The target was an esterase from Lactobacillaceae.

Target sequence: MNLLENLGIHQDLVTKDRVELSMPVQAKHLQPYGIVHGGINTVLAETAASLGANANVAPGRIAVGVNVTTQHLQAIREGVIFVVATPDHVGRTLQTWQARLLVNDRLTATATITLMNVPAPTNNHKH

Starting minibinder sequence: SPFEVSEEEVRRLGDDEEALKQYFASRLRHQLAGGRDEAIKRALKLMLRTVSPERAKTYLQRNLGEKAAAKIYEIAGQ

Predicted structure:
Amino acid sequence: MNLLENLGIHQDLVTKDRVELSMPVQAKHLQPYGIVHGGINTVLAETAASLGANANVAPGRIAVGVNVTTQHLQAIREGVIFVVATPDHVGRTLQTWQARLLVNDRLTATATITLMNVPAPTNNHKH
Amino acid sequence: SPFEVSEEEVRRLGDDEEALKQYFASRLRHQLAGGRDEAIKRALKLMLRTVSPERAKTYLQRNLGEKAAAKIYEIAGQ
């Protein structure tokens, strides 16, 4: 089970210029005071941007995260976190993406994500 | 509502059938969870005009489960 499956993250739409994720809030996301950990916002934002960025790279390349800056604007206690990520720049070497996170149409976080397009890892096992 | 279907976004997705199916299924999932019967009717009606009915039904059953898909079709009168 990977992290996205463990957290219950749904990939609702993945295209070159728009990614949508959703995550129902579960007890495992909460801090002891019943508020979603701010790091969850960052995981969601980077995941959305990475999926979109990887849809834009040429064959043989991948987009890897370099930086995520997240603004945690409102506490989340329950409901479904909806994420929309769109690109600001899709270059040969760098991509920048923005993500907006909402609960019940209320903006709860924003993020800017920088990714670098690099050669995909090769499995150079000669066995 | 970010979960309401947008004819503009459907047109932007064009003939990308996989993206269209993802788009509709995600809206329907959220609408069903929120008890938004009128939104469900609009979304499914547009989906059936945009994606072949057989592929739409198969996709919704696989991605939302057979119970949720059946309820969506019942609500929409399909």
């Amino acid at each position: 089970m990977n992290l996205l499956e463990n957290l219950g993250i749904h990939q609702d739409l993945v295209t070159k210029d728009r990614v949508e994720l959703s995550m129902p809030v579960q007890a495992k996301h909460l801090q002891p005071y019943g508020i979603v950990h701010g790091g969850i916002n960052t995981v969601l934002a980077e995941t959305a941007a990475s999926l979109g960025a990887n849809a834009n790279v040429a064959p043989g390349r991948i987009a890897v995260g370099v930086n995520v800056t997240t603004q945690h604007l409102q506490a989340i206690r329950e409901g479904v976190i909806f994420v929309v990520a769109t690109p600001d720049h899709v270059g040969r070497t760098l991509q920048t993406w923005q993500a907006r996170l909402l609960v019940n149409d209320r903006l709860t976080a924003t993020a800017t994500i920088t990714l670098m397009n690099v050669p995909a890892p090769t499995n150079n096992h000669k066995h | 509502s970010p979960f309401e279907v947008s004819e503009e976004e459907v047109r932007r997705l064009g003939d990308d059938e996989e993206a269209l199916k993802q788009y509709f299924a995600s809206r329907l999932r959220h609408q069903l969870a929120g008890g938004r019967d009128e939104a469900i009717k609009r979304a499914l009606k547009l989906m059936l005009r945009t994606v072949s009915p057989e592929r739409a039904k198969t996709y919704l059953q696989r991605n939302l489960g057979e119970k949720a898909a059946a309820k969506i079709y019942e609500i929409a009168g399909q």

All structures and binding effects here were computed rather than measured, and they may be mistaken.

## Variant 1: S26T

S26T added a methyl group to a serine in helix 2 of the binder. The starting design, which served as the reference, had no reliable placement on the target, so S26 had no assignable partners. Predicted affinity went down. The variant could not be placed reliably either, leaving no contacts to explain the drop, and serine was kept.

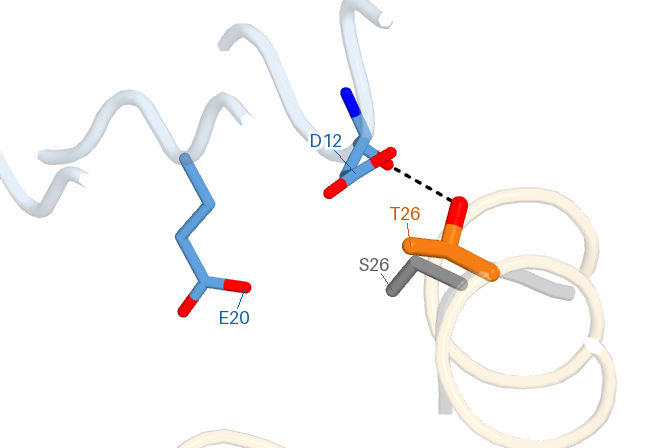
S26T near target D12 and E20, with the old side chain in gray, the new one in orange and target residues in blue. Dashes in these pictures mark polar contacts in a single prediction; the discussion ignores those that don't recur across predictions.

## Variant 2: S26N

S26N replaced the same serine with a longer side chain ending in an amide. For this binder, the substitution was predicted to hinder binding. The docking remained uncertain, and the reference stood. Threonine and asparagine are both bulkier than serine, so limited room was a possible reason, though only a guess.

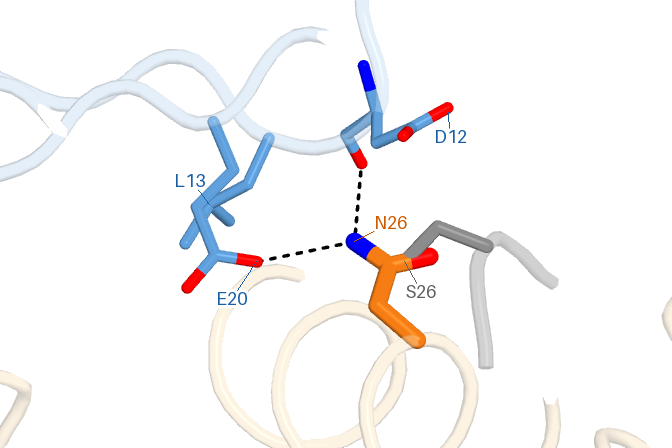
S26N with target D12, L13 and E20.

## Variant 3: H30A

H30A removed an imidazole ring, its partners unknown, one turn further along the binder's helix 2. The computed outcome for engagement of the target was a loss. No dependable binding mode emerged to show why, and histidine stayed.

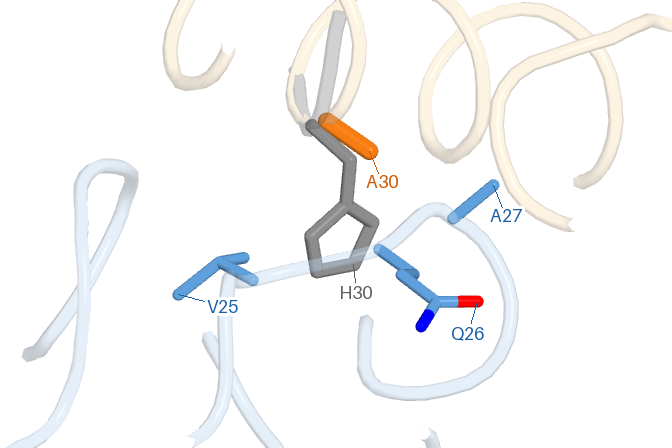
H30A with target V25, Q26 and A27, the old binder superimposed on the new pose.

## Variant 4: Q22Y

Q22Y put an aromatic ring earlier in helix 2, in place of a glutamine whose contacts were likewise undefined. The affinity prediction came out lower. The added surface did not settle the binder onto a site, so the loss had no structural explanation, and the substitution was dropped.

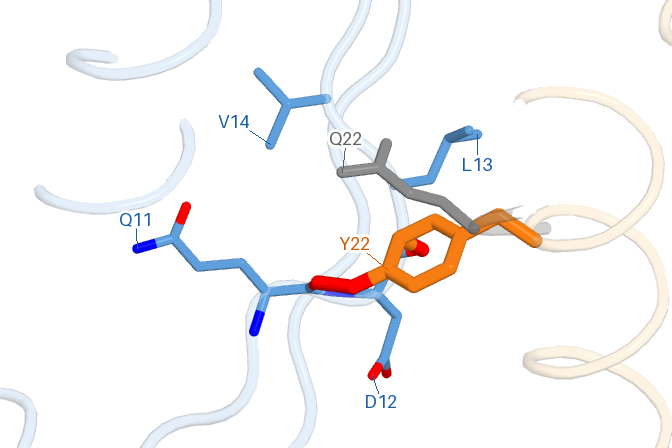
Q22Y with target Q11, D12, L13 and V14.

## Variant 5: F3L

F3L exchanged a phenyl ring in the binder's N-terminal loop, again without known partners, for a branched aliphatic group. In the model, this hindered binding. The complex was still too uncertain to interpret, and the reference was unchanged.

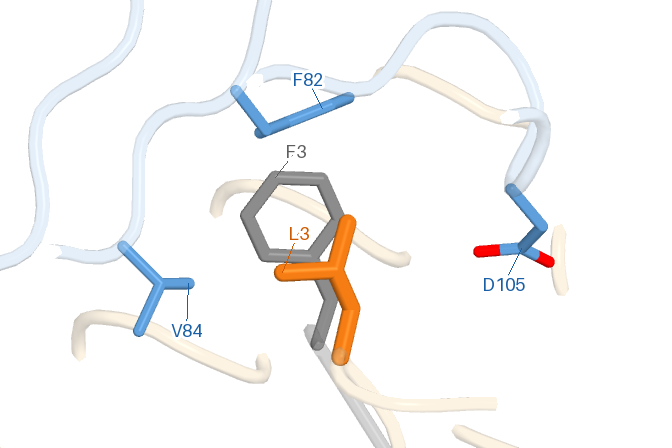
F3L with target F82, V84 and D105, the old binder overlaid on the new pose.

## Variant 6: F3M

F3M replaced that phenylalanine with a flexible, unbranched hydrophobic residue. The predicted result for target engagement was a loss, and phenylalanine was retained. There was no trustworthy geometry to inspect, but leucine and methionine together suggested that hydrophobicity alone was not enough here.

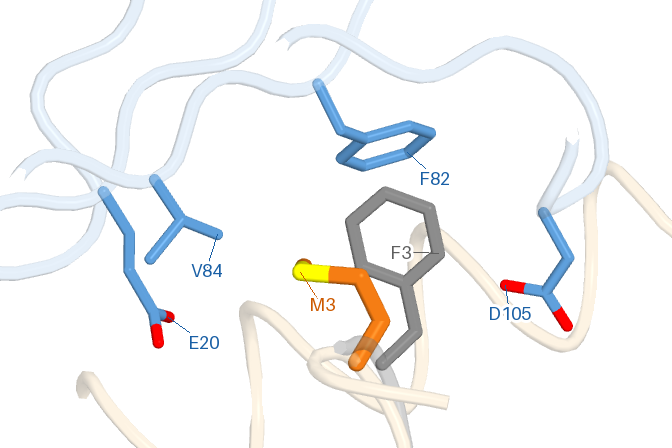
F3M with target E20, F82, V84 and D105, the old binder superimposed on the new pose.

## Variant 7: E9R

E9R reversed a charge in the binder's helix 1, where the glutamate had no assignable contacts. Predicted affinity rose sharply, and this variant became the reference.

The binder now took up a well-defined position. Its R9 formed a salt bridge with target D17 and lay against target R18, although that brought like charges close together. A glutamate facing D17 would probably have been repelled, whereas the long, positive arginine could pair with it. That exchange plausibly outweighed the cost of approaching R18.

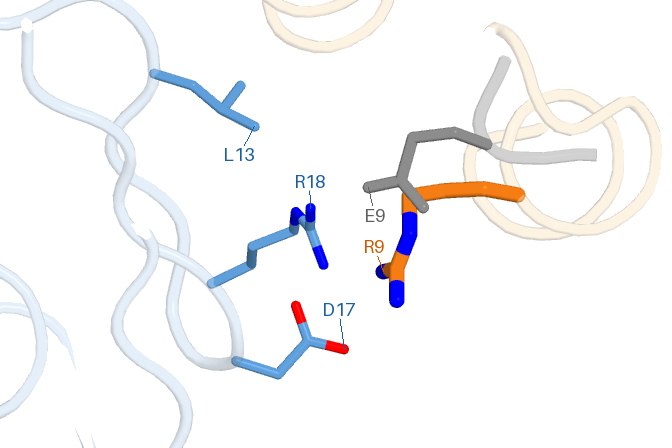
E9R with target L13, D17 and R18.

## Variant 8: R12M

R12M removed a positive charge one turn along helix 1, where binder R12 had also formed a salt bridge with target D17. For this binder, the substitution was predicted to help binding, and it was carried forward with E9R.

M12 made no persistent contact with the target. Elsewhere, binder R9 lost its close approach to the charge of target R18, and binder Q22 lost a hydrogen bond to the backbone of target V14. Less crowding of positive charges may have contributed, but with favorable interactions also gone, the contacts did not fully explain the gain.

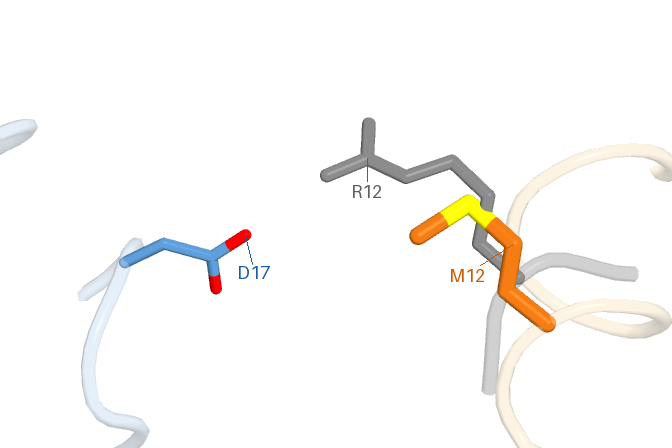
R12M with target D17.

## Variant 9: G34A/R36Q

G34A/R36Q changed the end of the binder's helix 2 and the following loop. G34 had no lasting target contact, while R36 formed a salt bridge with target D105. The modelled outcome for engagement was an improvement, and both substitutions joined the reference.

A34 rested against target N104, and Q36 hydrogen-bonded to D105 in place of the salt bridge. Binder H30 also gained packing against D105, while binder Q22 lost its packing against target L13. Alanine may have steadied the helix while adding a little contact surface, and glutamine preserved a polar link to the target loop. Neither was tested alone, so the credit could not be divided.

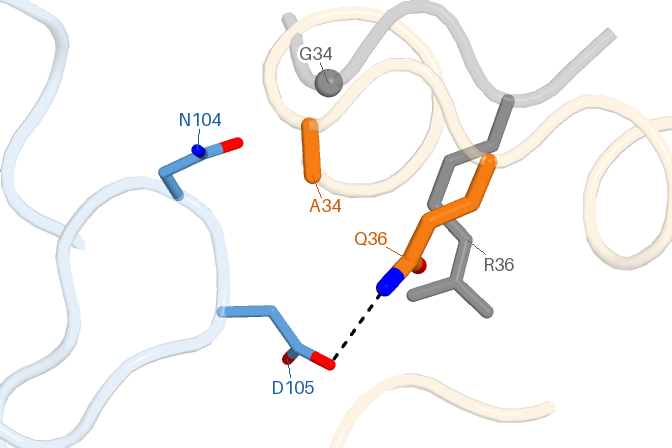
G34A/R36Q with target N104 and D105.

## Variant 10: M12R

M12R restored arginine at binder position 12, where methionine had no stable partner on the target. Predicted affinity was essentially flat, and the reference kept methionine.

The salt bridge to target D17 returned without a clear benefit. Perhaps a further arginine added little once binder R9 had engaged that carboxylate, since exposed ion pairs compete with water. Arginine outperformed methionine in neither background, though the contacts did not show why methionine's earlier advantage had faded.

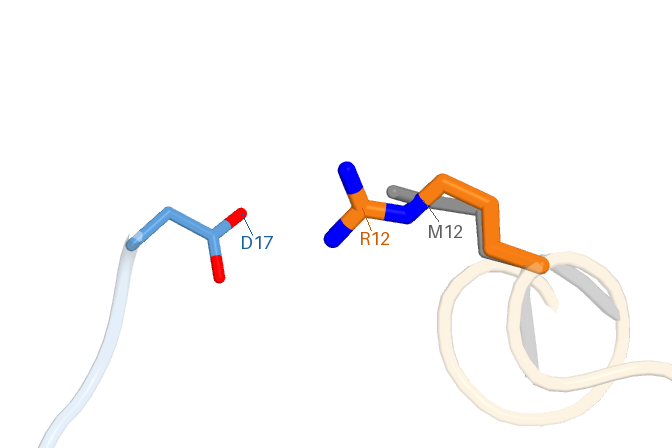
M12R with target D17.

## Variant 11: R29T

R29T shortened a residue in the binder's helix 2 that had formed a salt bridge with target D12 and leaned against target F82. The substitution was predicted to hinder binding severely, and it was discarded.

The binder no longer had a reliable placement. Arginine can offer both a charged tip and a long surface for packing, and threonine has neither the charge nor the reach. Losing both roles probably removed an anchor, and threonine's weaker preference for helices may have added to the cost.

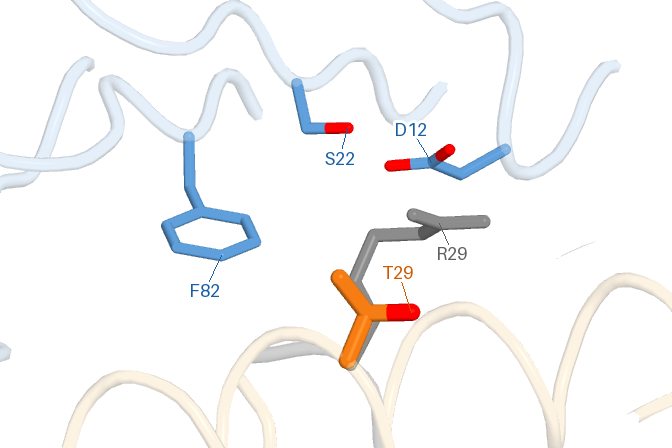
R29T with target D12, S22 and F82.

## Variant 12: R9P/A34M

R9P/A34M altered helices 1 and 2 of the binder. R9 had been hydrogen-bonded to target T15 and paired with D17, while A34 touched target N104. The computed outcome for engagement was a large loss, and the reference stood.

No convincing docking remained. Proline could not reproduce the arginine's polar interactions and may have distorted helix 1, while methionine may have been too large beside N104. Either substitution, or both, could have been responsible.

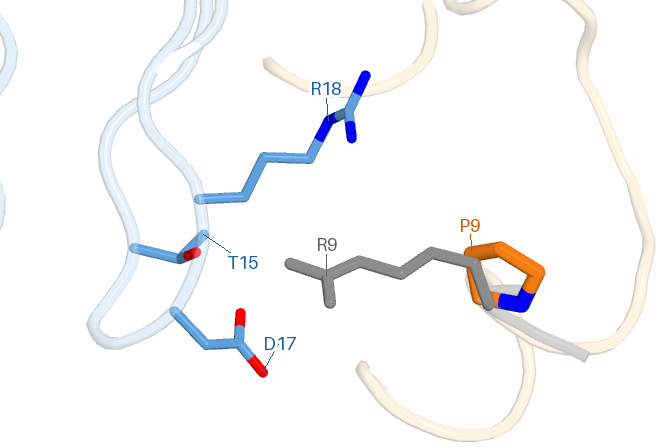
R9P with target T15, D17 and R18.

## Variant 13: R62K

R62K exchanged one positive residue for another in the binder's helix 4, at a position with no sustained target contact. The affinity prediction stayed about level, and the substitution was not adopted. Lysine also stayed clear of the target, as seemed reasonable for a conservative change outside the interface.

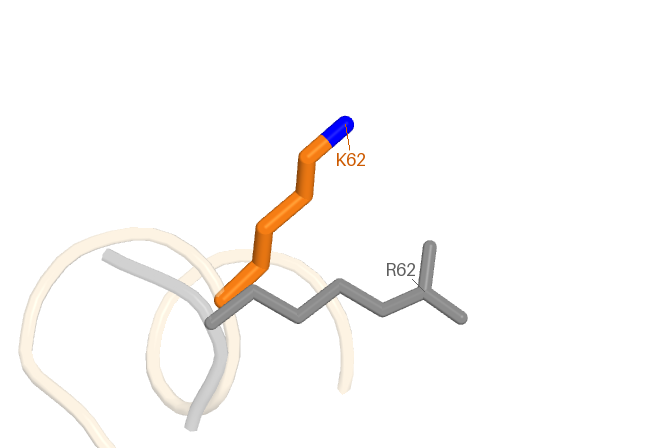
R62K, with no target residue near enough to be drawn.

## Variant 14: E74Q

E74Q neutralized a glutamate in the binder's helix 5 that had no regular partner on the target. For this binder, the change was roughly neutral for predicted binding, and glutamate remained. Q74 found no partner either, so this charge was probably too remote to matter much.

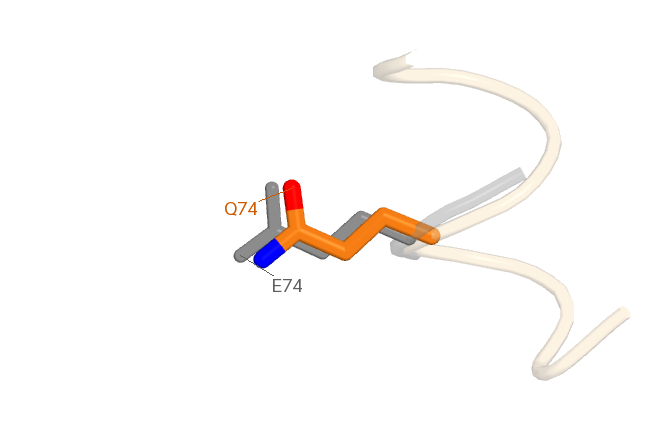
E74Q, with no target residue within drawing range.

## Variant 15: F3D

F3D placed a short, acidic side chain in the binder's N-terminal loop, where F3 now nestled against target E20, F82 and V84. The predicted consequence for engagement was a heavy loss, and phenylalanine was kept.

The binding mode became uncertain. The likely reason was that aspartate gave up the ring's packing against F82 and V84 while bringing a negative charge toward E20 and a hydrophobic surface.

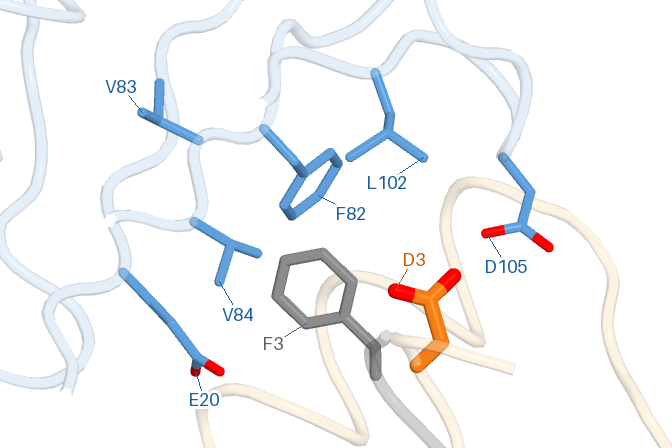
F3D with target E20, F82, V83, V84, L102 and D105, the variant superimposed on the earlier design's pose.

## Variant 16: F3I

F3I substituted a β-branched hydrophobic residue for the same ring, which had covered target E20, F82 and V84. Predicted affinity fell, and the reference was retained.

The binder shifted, and I3 only grazed target F82. Binder S1 lost its hydrogen bond to target D105, and binder P2 lost both its backbone hydrogen bond to target R18 and its packing against V84, moving onto F82. Binder Q22 gained a hydrogen bond to the backbone of target Q11, but binder R9 again approached the like charge of target R18. Together with the leucine, methionine and aspartate results, this suggested that the broad, flat ring suited the strand surface and helped to position the whole N-terminus.

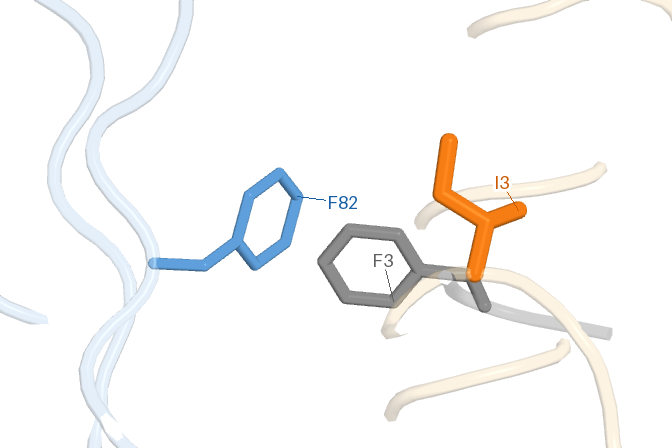
F3I with target F82, the old binder overlaid on the new pose.

## The overall best and what the target favors

The best design was variant 9, which carried E9R/R12M/G34A/R36Q. It had a confidently modelled interface and was predicted to bind far better than the starting design.

Final sequence: SPFEVSEERVRMLGDDEEALKQYFASRLRHQLAAGQDEAIKRALKLMLRTVSPERAKTYLQRNLGEKAAAKIYEIAGQ

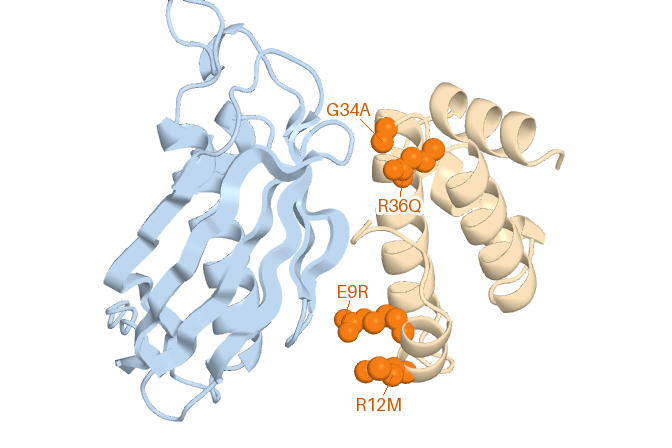
The whole final complex, with the target in pale blue, the binder in pale orange and side chains that differ from the start as orange spheres.

The predictions favored a binder that covered the hydrophobic strand surface around target F82 and V84 and offered polar partners to the nearby acidic residues. The clearest preferences on the binder were phenylalanine at 3 for that surface, arginine at 9 for target T15 and D17, and arginine at 29 for target D12 and F82.

They also favored a small serine at binder position 26, which in the final model touched target D12 and hydrogen-bonded to E20, and histidine at 30, which met target F82 and D105. Both positions, however, were tested only before the binder had a defined placement. Binder A34 and Q36 were favored as a pair beside target N104 and D105. Binder S1 and P2 added contacts at the N-terminus, and binder R27 formed a salt bridge with target E20 despite lying near R18, but these were never varied.

The predictions argued against aliphatic or acidic replacements at binder position 3, glutamate at 9, threonine at 29, tyrosine at 22, and the combination of proline at 9 with methionine at 34. An extra salt bridge from position 12 brought no predicted advantage, and conservative changes at 62 and 74, away from the interface, made little difference.